Student: The target is Enhancer of rudimentary homolog, from the mojavensis species complex: MPHIIVLLQSTHHWASRTYLEYESIDDCMDALCRIFEGFMRLKNLYVDNKNYLLELFNFLDTLEDISCVVMQGDSNMYTPHNKLWIKEQLFLRLDRLDCDGMGY

The starting binder is: QSEEERLLEAFLSLAYLFTPRARAARSAEGRRRVARRSYRRLREFVSPEQANRILEFFGLPPVQ

Computed backbone of the complex, before any changes:
């Protein structure tokens, strides 16, 4: 059973609704970053390191809707979370990776 | 609907392929079948060149 399920609607069209399943919050946040980077690459746009988080959040804001549900412990129950929570998790994930990759 | 919105919608329609469950069981034949089906769907939104770029991003063989 997935630990987290992201629910998103990319455009105003009902058919643009989809979901993404991940085994952990960290895997989910990493995947959202890869999706963002992949989309920017398809548009031939570069995201510099200084503006990465701002551009990532702007990408999420272009979606018609995004939210998720997270499994409570090992239960079959899921707690819903909104876009603000997702942005907070992305910030924390990127902050941890930045600290782990300190090359100063 | 703008071209950017169509591209975004097409790209995200295949994002599920990056889940561990979706990746784990694909054979080369299965990947080709998924690529052809996905290409037909993508062509409703994007050009042949853009569709194959999206397939390549998701690790699928190009169509044609």
């Amino acid at each position: 059973m997935p630990h987290i399920i992201v629910l998103l609607q990319s455009t105003h069209h009902w058919a643009s609704r989809t979901y993404l399943e991940y085994e952990s919050i960290d895997d989910c946040m990493d995947a959202l970053c890869r999706i963002f980077e992949g989309f920017m690459r398809l548009k031939n746009l570069y995201v510099d390191n200084k503006n990465y988080l701002l551009e990532l959040f702007n990408f999420l804001d272009t979606l018609e809707d995004i939210s998720c549900v997270v499994m409570q412990g090992d239960s079959n129950m899921y707690t819903p979370h909104n876009k603000l929570w997702i942005k907070e998790q992305l910030f924390l994930r990127l902050d941890r990776l930045d600290c782990d990759g300190m090359g100063y | 609907q703008s071209e950017e919105e169509r591209l975004l919608e097409a790209f995200l329609s295949l994002a599920y392929l990056f889940t561990p469950r979706a990746r784990a069981a694909r054979s080369a034949e299965g990947r080709r079948r998924v690529a052809r089906r996905s290409y037909r769907r993508l062509r409703e939104f994007v050009s042949p060149e853009q569709a194959n770029r999206i397939l390549e991003f998701f690790g699928l063989p190009p169509v044609q």

Tutor: Every structure here is a model, so each effect on binding is a prediction, not a measurement.

Student: Does F11R+F57N in the binder help or hurt?

Tutor: It hurts, by prediction. Neither this candidate nor the start settles into a reliable pose, so contacts cannot explain why. The start remains the working design.

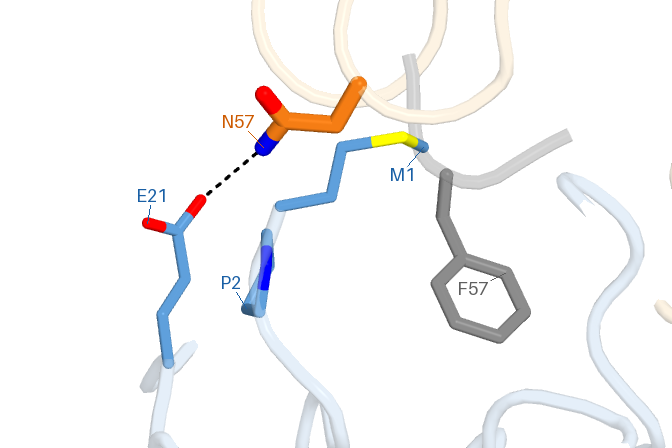
F57N near target M1, P2 and E21, with the old binder overlaid on the new pose; old side chains are gray, new ones orange and target residues blue. Each close-up shows one of several predicted models, with close polar atoms joined by dashes; only those that persist from model to model count as bonds in the text.

Student: Does E4V+R21K make it a weaker binder?

Tutor: Yes, it is predicted to be weaker. The pose is still uncertain, and neither mutation can be singled out.

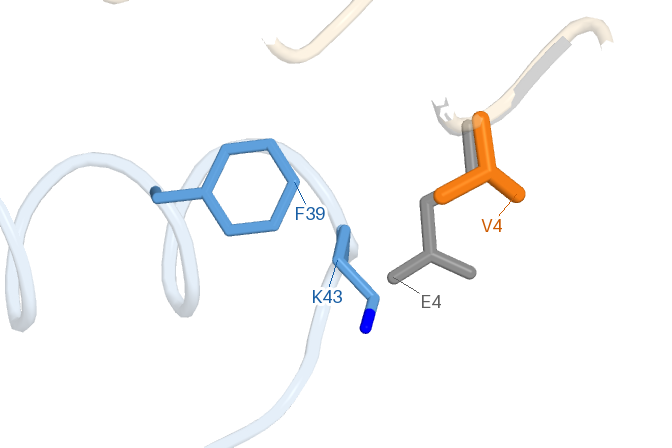
E4V beside target F39 and K43.

Student: Tell me whether E9Q+A24I affects binding.

Tutor: It seems to: predicted binding improves greatly, and a credible pose emerges. Q9, in the binder's first helix, hydrogen-bonds to target T11 and rests against S16, while I24, in a loop, makes no lasting target contact. A neutral amide may suit that polar patch better than a charge, but the mutations come together, so neither gets sole credit. This becomes the working design.

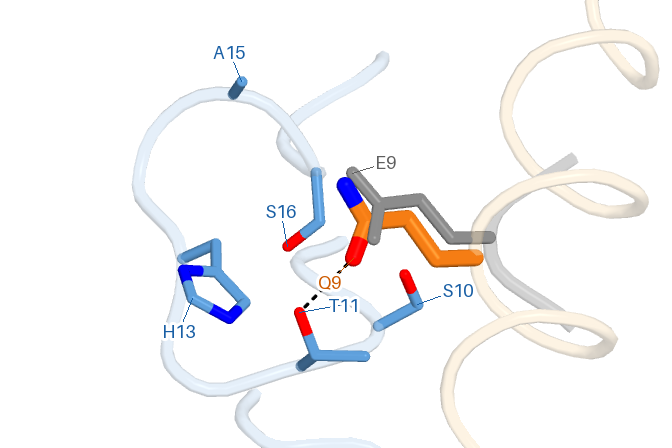
E9Q among target S10, T11, H13 and S16.

Student: Does F11I+Y16M compromise binding relative to the working design?

Tutor: Yes, severely, in the model, and the pose becomes unreliable. Binder F11 had lain against target I35, G38, F39 and L42, while Y16 only grazed target L20. Isoleucine may be too small for that hydrophobic surface, though either mutation could be responsible.

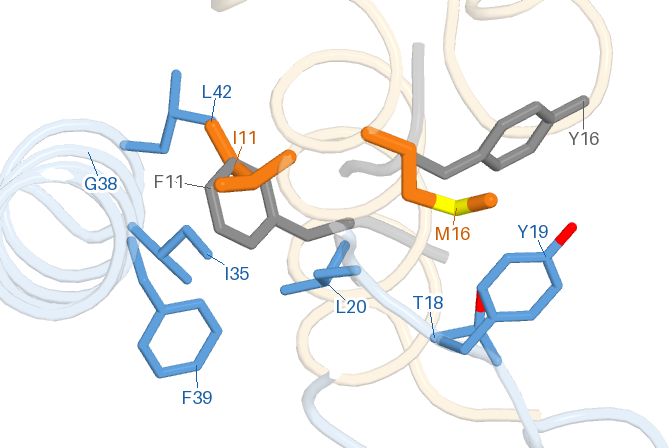
F11I+Y16M with target L20, I35, G38, F39 and L42.

Student: Characterise the effect of Y16K.

Tutor: Very unfavourable, as predicted here. Lysine trades the glancing touch on target L20 for contact with Y19, and binder L12 loses target S10. The penalty may reflect that shift elsewhere more than the lysine itself.

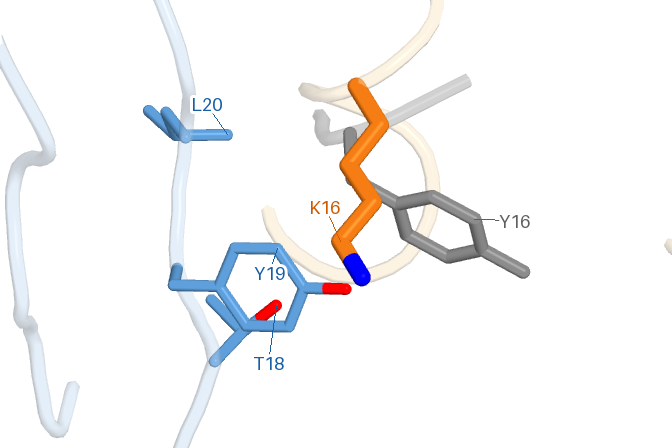
Y16K beside target T18, Y19 and L20.

Student: Does L12R help or hurt?

Tutor: It hurts the prediction badly. Binder L12 nestles against target L8 and S10, and with arginine no dependable pose remains. A long, charged side chain probably fits poorly there.

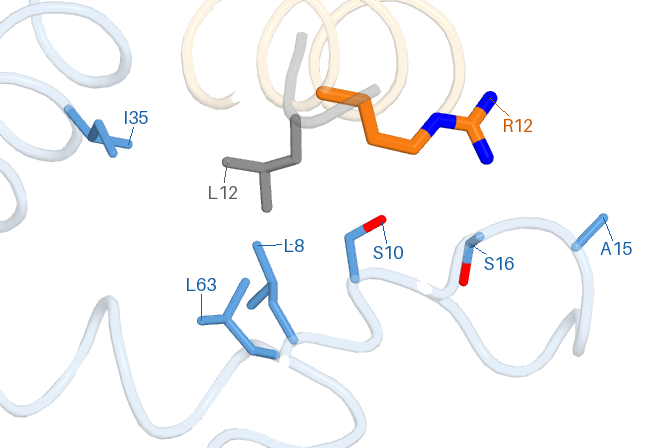
L12R near target L8, S10 and L63.

Student: Might L8T weaken the binder?

Tutor: Yes, it is expected to be much weaker. Binder L8 sits among target S10, F39, F59 and L63, a mostly hydrophobic pocket. Threonine is shorter and more polar, presumably filling it poorly, and the pose becomes uncertain.

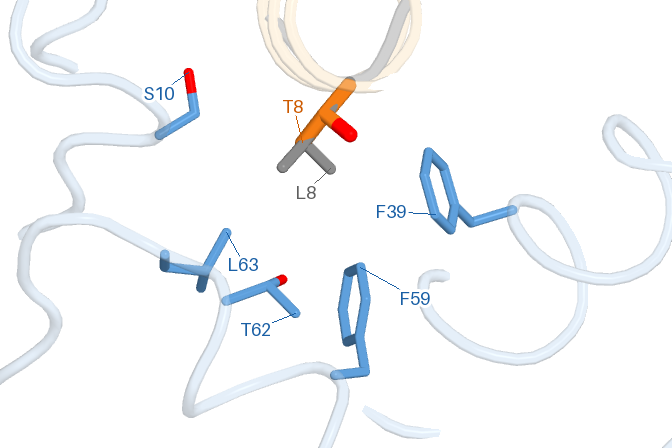
L8T facing target S10, F39, F59 and L63.

Student: Does V46I affect binding?

Tutor: It seems to: modelled binding weakens. V46, in a binder loop, touches target L42, whereas isoleucine keeps no steady contact. The extra methyl group may shift the loop.

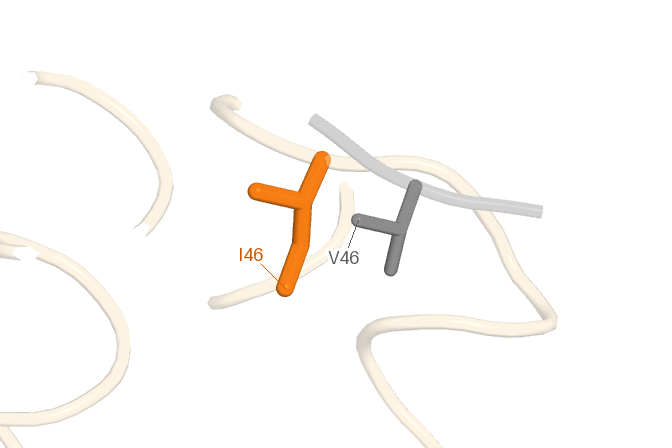
V46I, with the old binder overlaid on the new pose and no target residue near enough to draw.

Student: Does F57Y compromise binding?

Tutor: Yes, heavily, by prediction. F57, in the binder's third helix, lies along target R34, E37, G38 and R41, and its backbone hydrogen-bonds to R34. Tyrosine bonds to the R34 backbone but keeps only the packing on G38. Binder L8 also loses target L63, and L12 loses S10, suggesting that accommodating the hydroxyl displaces the binder.

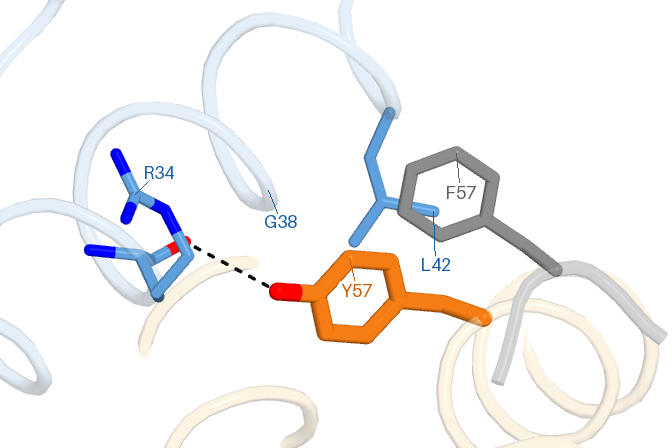
F57Y near target R34, G38 and L42, with the old binder overlaid on the new pose.

Student: What is the effect of L7F?

Tutor: Unfavourable: predicted binding suffers. The ring keeps leucine's contacts with target F39 and L42 and adds K43, while binder F57 gains L42. But binder E4 loses its salt bridge to K43, I54 loses target L42, and L12 loses target L8. The added bulk seems to disrupt its neighbours.

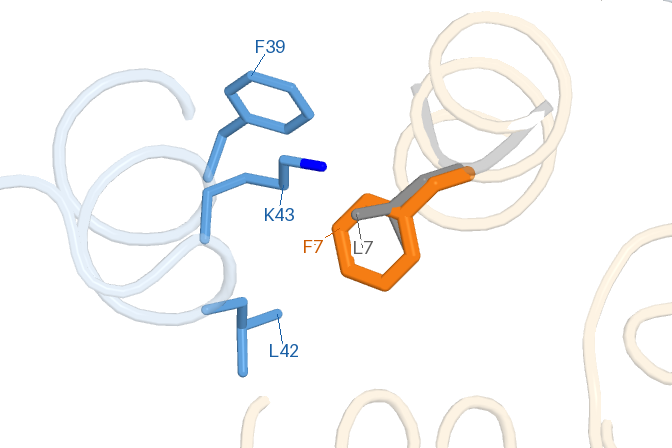
L7F against target F39, L42 and K43.

Student: Does L8N+R21Y help or hurt?

Tutor: It hurts greatly in the model, leaving no trustworthy pose. Asparagine is polar where binder L8 filled the hydrophobic pocket, echoing L8T. However, tyrosine also removes a loop arginine that touched target P2 and formed a salt bridge with E23, so the causes cannot be separated.

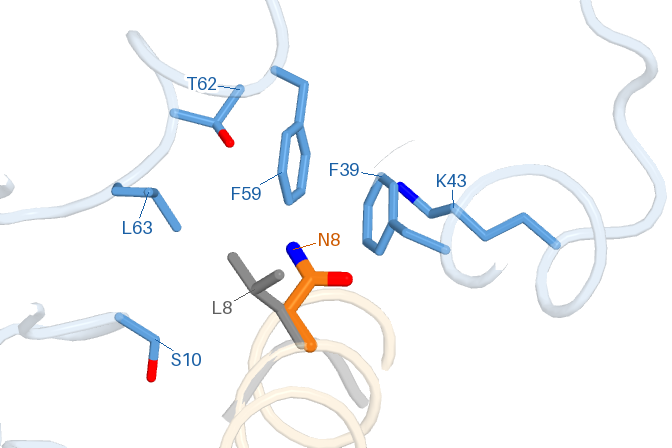
L8N facing target S10, F39, F59 and L63.

Student: Does F11Y make a weaker binder?

Tutor: Yes, a weaker one is predicted. Tyrosine keeps the contacts with target I35, G38, F39 and L42 and adds hydrogen bonds to the I35 and F39 backbone. Binder R21 gains a salt bridge to target E21, though L12 loses S10. The new bonds may not repay the cost of burying a hydroxyl.

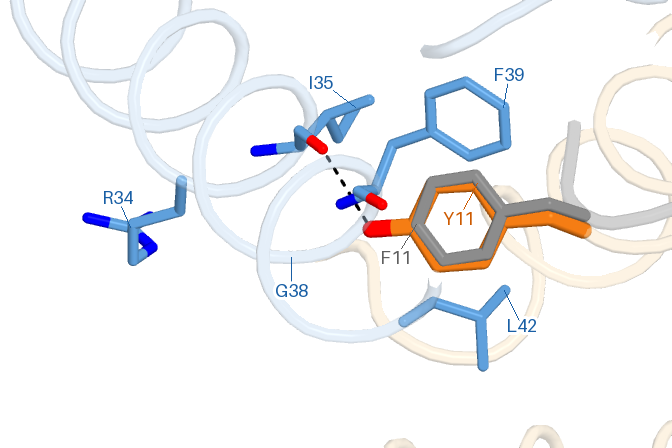
F11Y against target I35, G38, F39 and L42.

Student: Tell me whether L7F+Y16V affects binding.

Tutor: It seems to: computed binding weakens sharply. F7 again reaches target K43, with the E4 salt bridge and the I54 contact lost, while V16 merely brushes target T18, Y19 and L20. Binder R21 gains target E21 and F57 gains L42, to no avail. The drop exceeds that of L7F alone, so valine probably adds a cost.

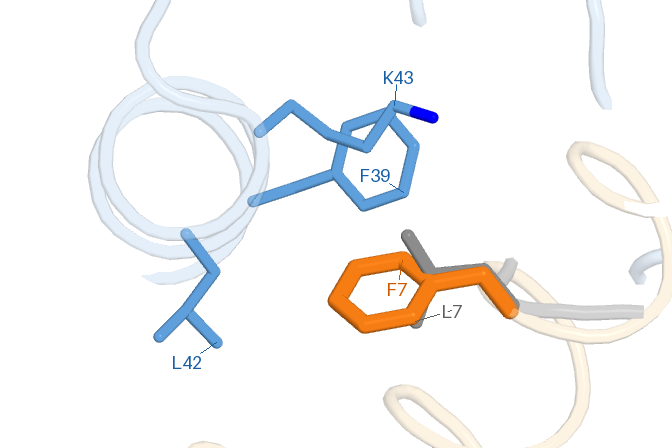
L7F beside target F39, L42 and K43.

Student: Does Q50E compromise binding?

Tutor: Yes, the prediction is far worse, and the pose becomes doubtful. Q50, in the binder's third helix, hydrogen-bonds to target N44 and the backbone of R41 and L42. Glutamate cannot donate hydrogen bonds to backbone carbonyls as glutamine can, which may explain the loss.

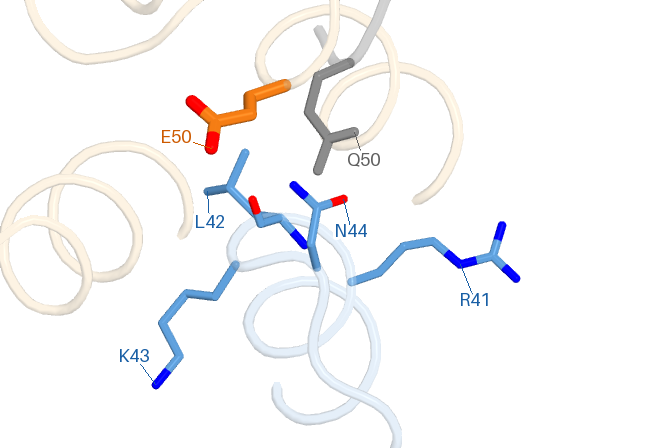
Q50E near target R41, L42 and N44, with the variant overlaid on the earlier pose.

Student: Characterise the effect of F57I.

Tutor: Favourable: predicted binding improves. Isoleucine gives up target R34 and E37, keeps G38 and R41, and adds L42. Binder Q1 loses a hydrogen bond to target H13, and L7 loses F39. A compact, branched side chain may simply sit better against this target helix than a ring. The working design now carries E9Q+A24I+F57I.

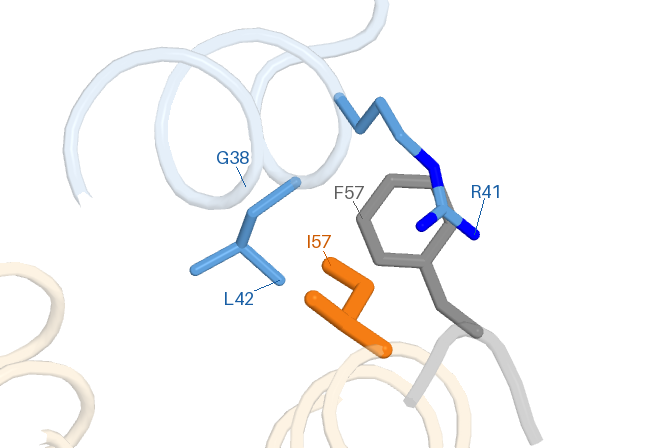
F57I against target G38, R41 and L42, with the old binder overlaid on the new pose.

Student: Does R53Y+I57V help or hurt?

Tutor: It hurts, by prediction. Tyrosine still touches target L42 but lacks arginine's hydrogen bond to its backbone. The shorter valine keeps G38 and L42 without reaching R41, and binder P20 loses target Y22. Either mutation could account for the decline.

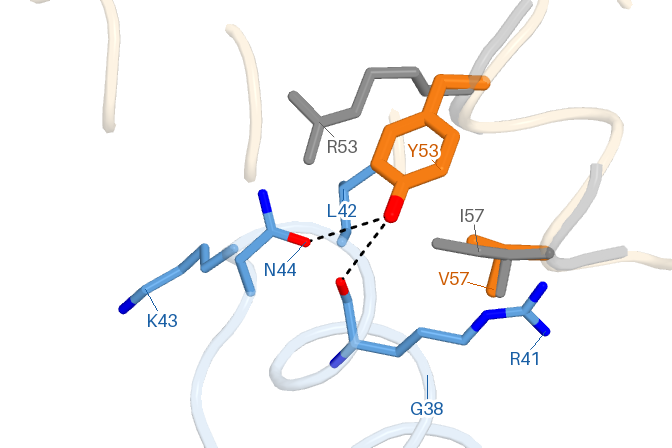
R53Y+I57V near target G38, R41 and L42.

Student: Does Y16K weaken the present working design?

Tutor: No, it is predicted to be about equivalent. Lysine swaps the faint contact with target L20 for a hydrogen bond to the Y19 backbone, and binder Q1 regains its bond to target H13. The same mutation was very costly before F57I, so its effect appears to depend on context. We keep Y16.

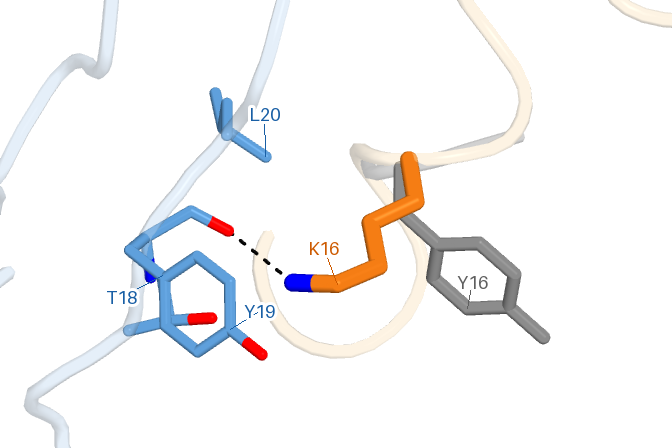
Y16K beside target T18, Y19 and L20.

Student: Does F45L affect binding?

Tutor: It seems to: modelled binding improves. Neither side chain at this position in the binder's second helix holds a steady target contact, so the interface offers no explanation. Packing within the binder is one possibility. F45L joins the working design.

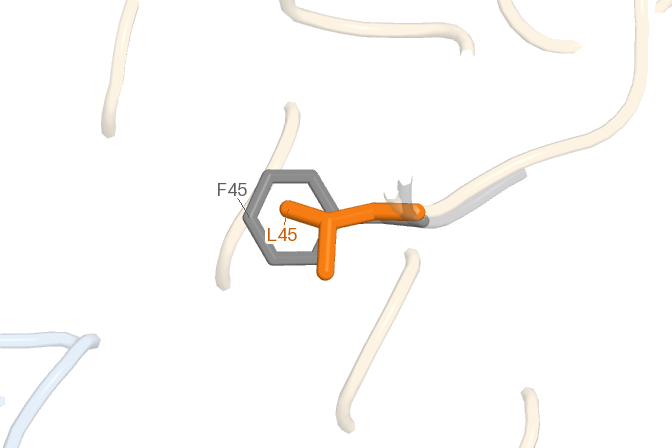
F45L, with no target residue near enough to draw.

Student: Does Y16R compromise binding?

Tutor: No, it roughly matches the working design in the prediction. Arginine leans on target Y19 instead of skimming L20. Binder T19 gains target L20 and R21 gains M1, while F18 loses R34 and I35. These changes may cancel, and Y16 stays.

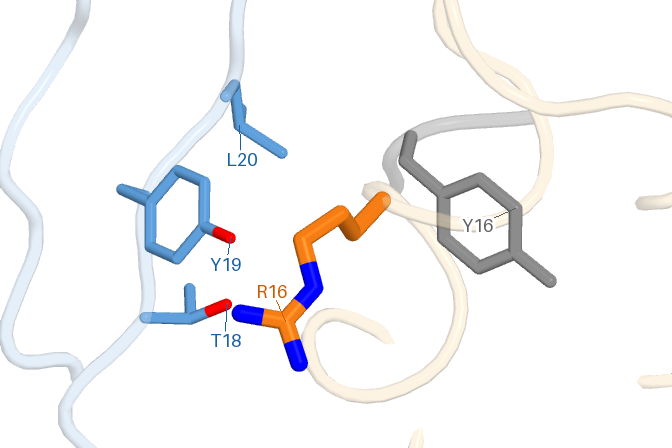
Y16R beside target T18, Y19 and L20.

Student: Which design comes out best?

Tutor: The one with E9Q+A24I+F45L+F57I, predicted to bind far better than the start, with a well-defined interface: QSEEERLLQAFLSLAYLFTPRARIARSAEGRRRVARRSYRRLRELVSPEQANRILEIFGLPPVQ

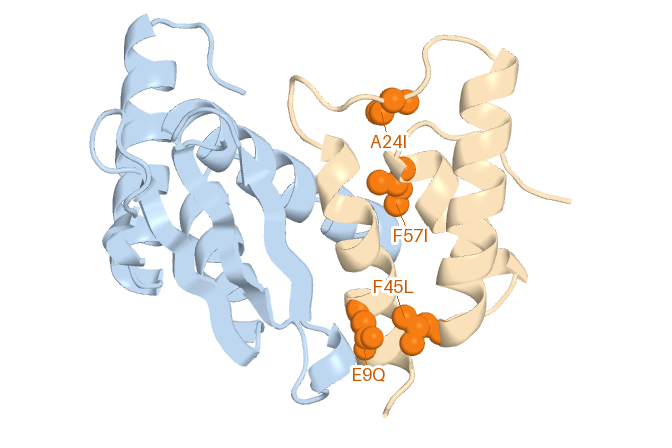
The final complex, with the target pale blue, the binder pale orange and the mutated side chains as orange spheres.

Student: What does this target want from a binder?

Tutor: The predictions favor a hydrophobic face on the first helix: L8 in the pocket of target F39, F59 and L63, F11 across I35, G38, F39 and L42, L12 by S10, and L7 on L42. Binder A15 and F18 extend that face to target L20, R34 and I35. On the third helix, I54 and I57 converge on target L42, with isoleucine preferred to an aromatic ring at 57.

Around that core, the models favor an amide at binder position 50 and retain salt bridges from E4 to target K43 and from R21 to E23, plus R53's hydrogen bond to the L42 backbone. Away from steady contact, L45 is preferred, while Q9 and I24 are supported only as a pair. Position 16 tolerates lysine or arginine in the later designs, without gain.

The predictions argue against polar or charged side chains at binder positions 8 and 12, extra bulk at 7 or 46, an acid at 50, and tyrosine at 11 or 57, even when it brings new hydrogen bonds.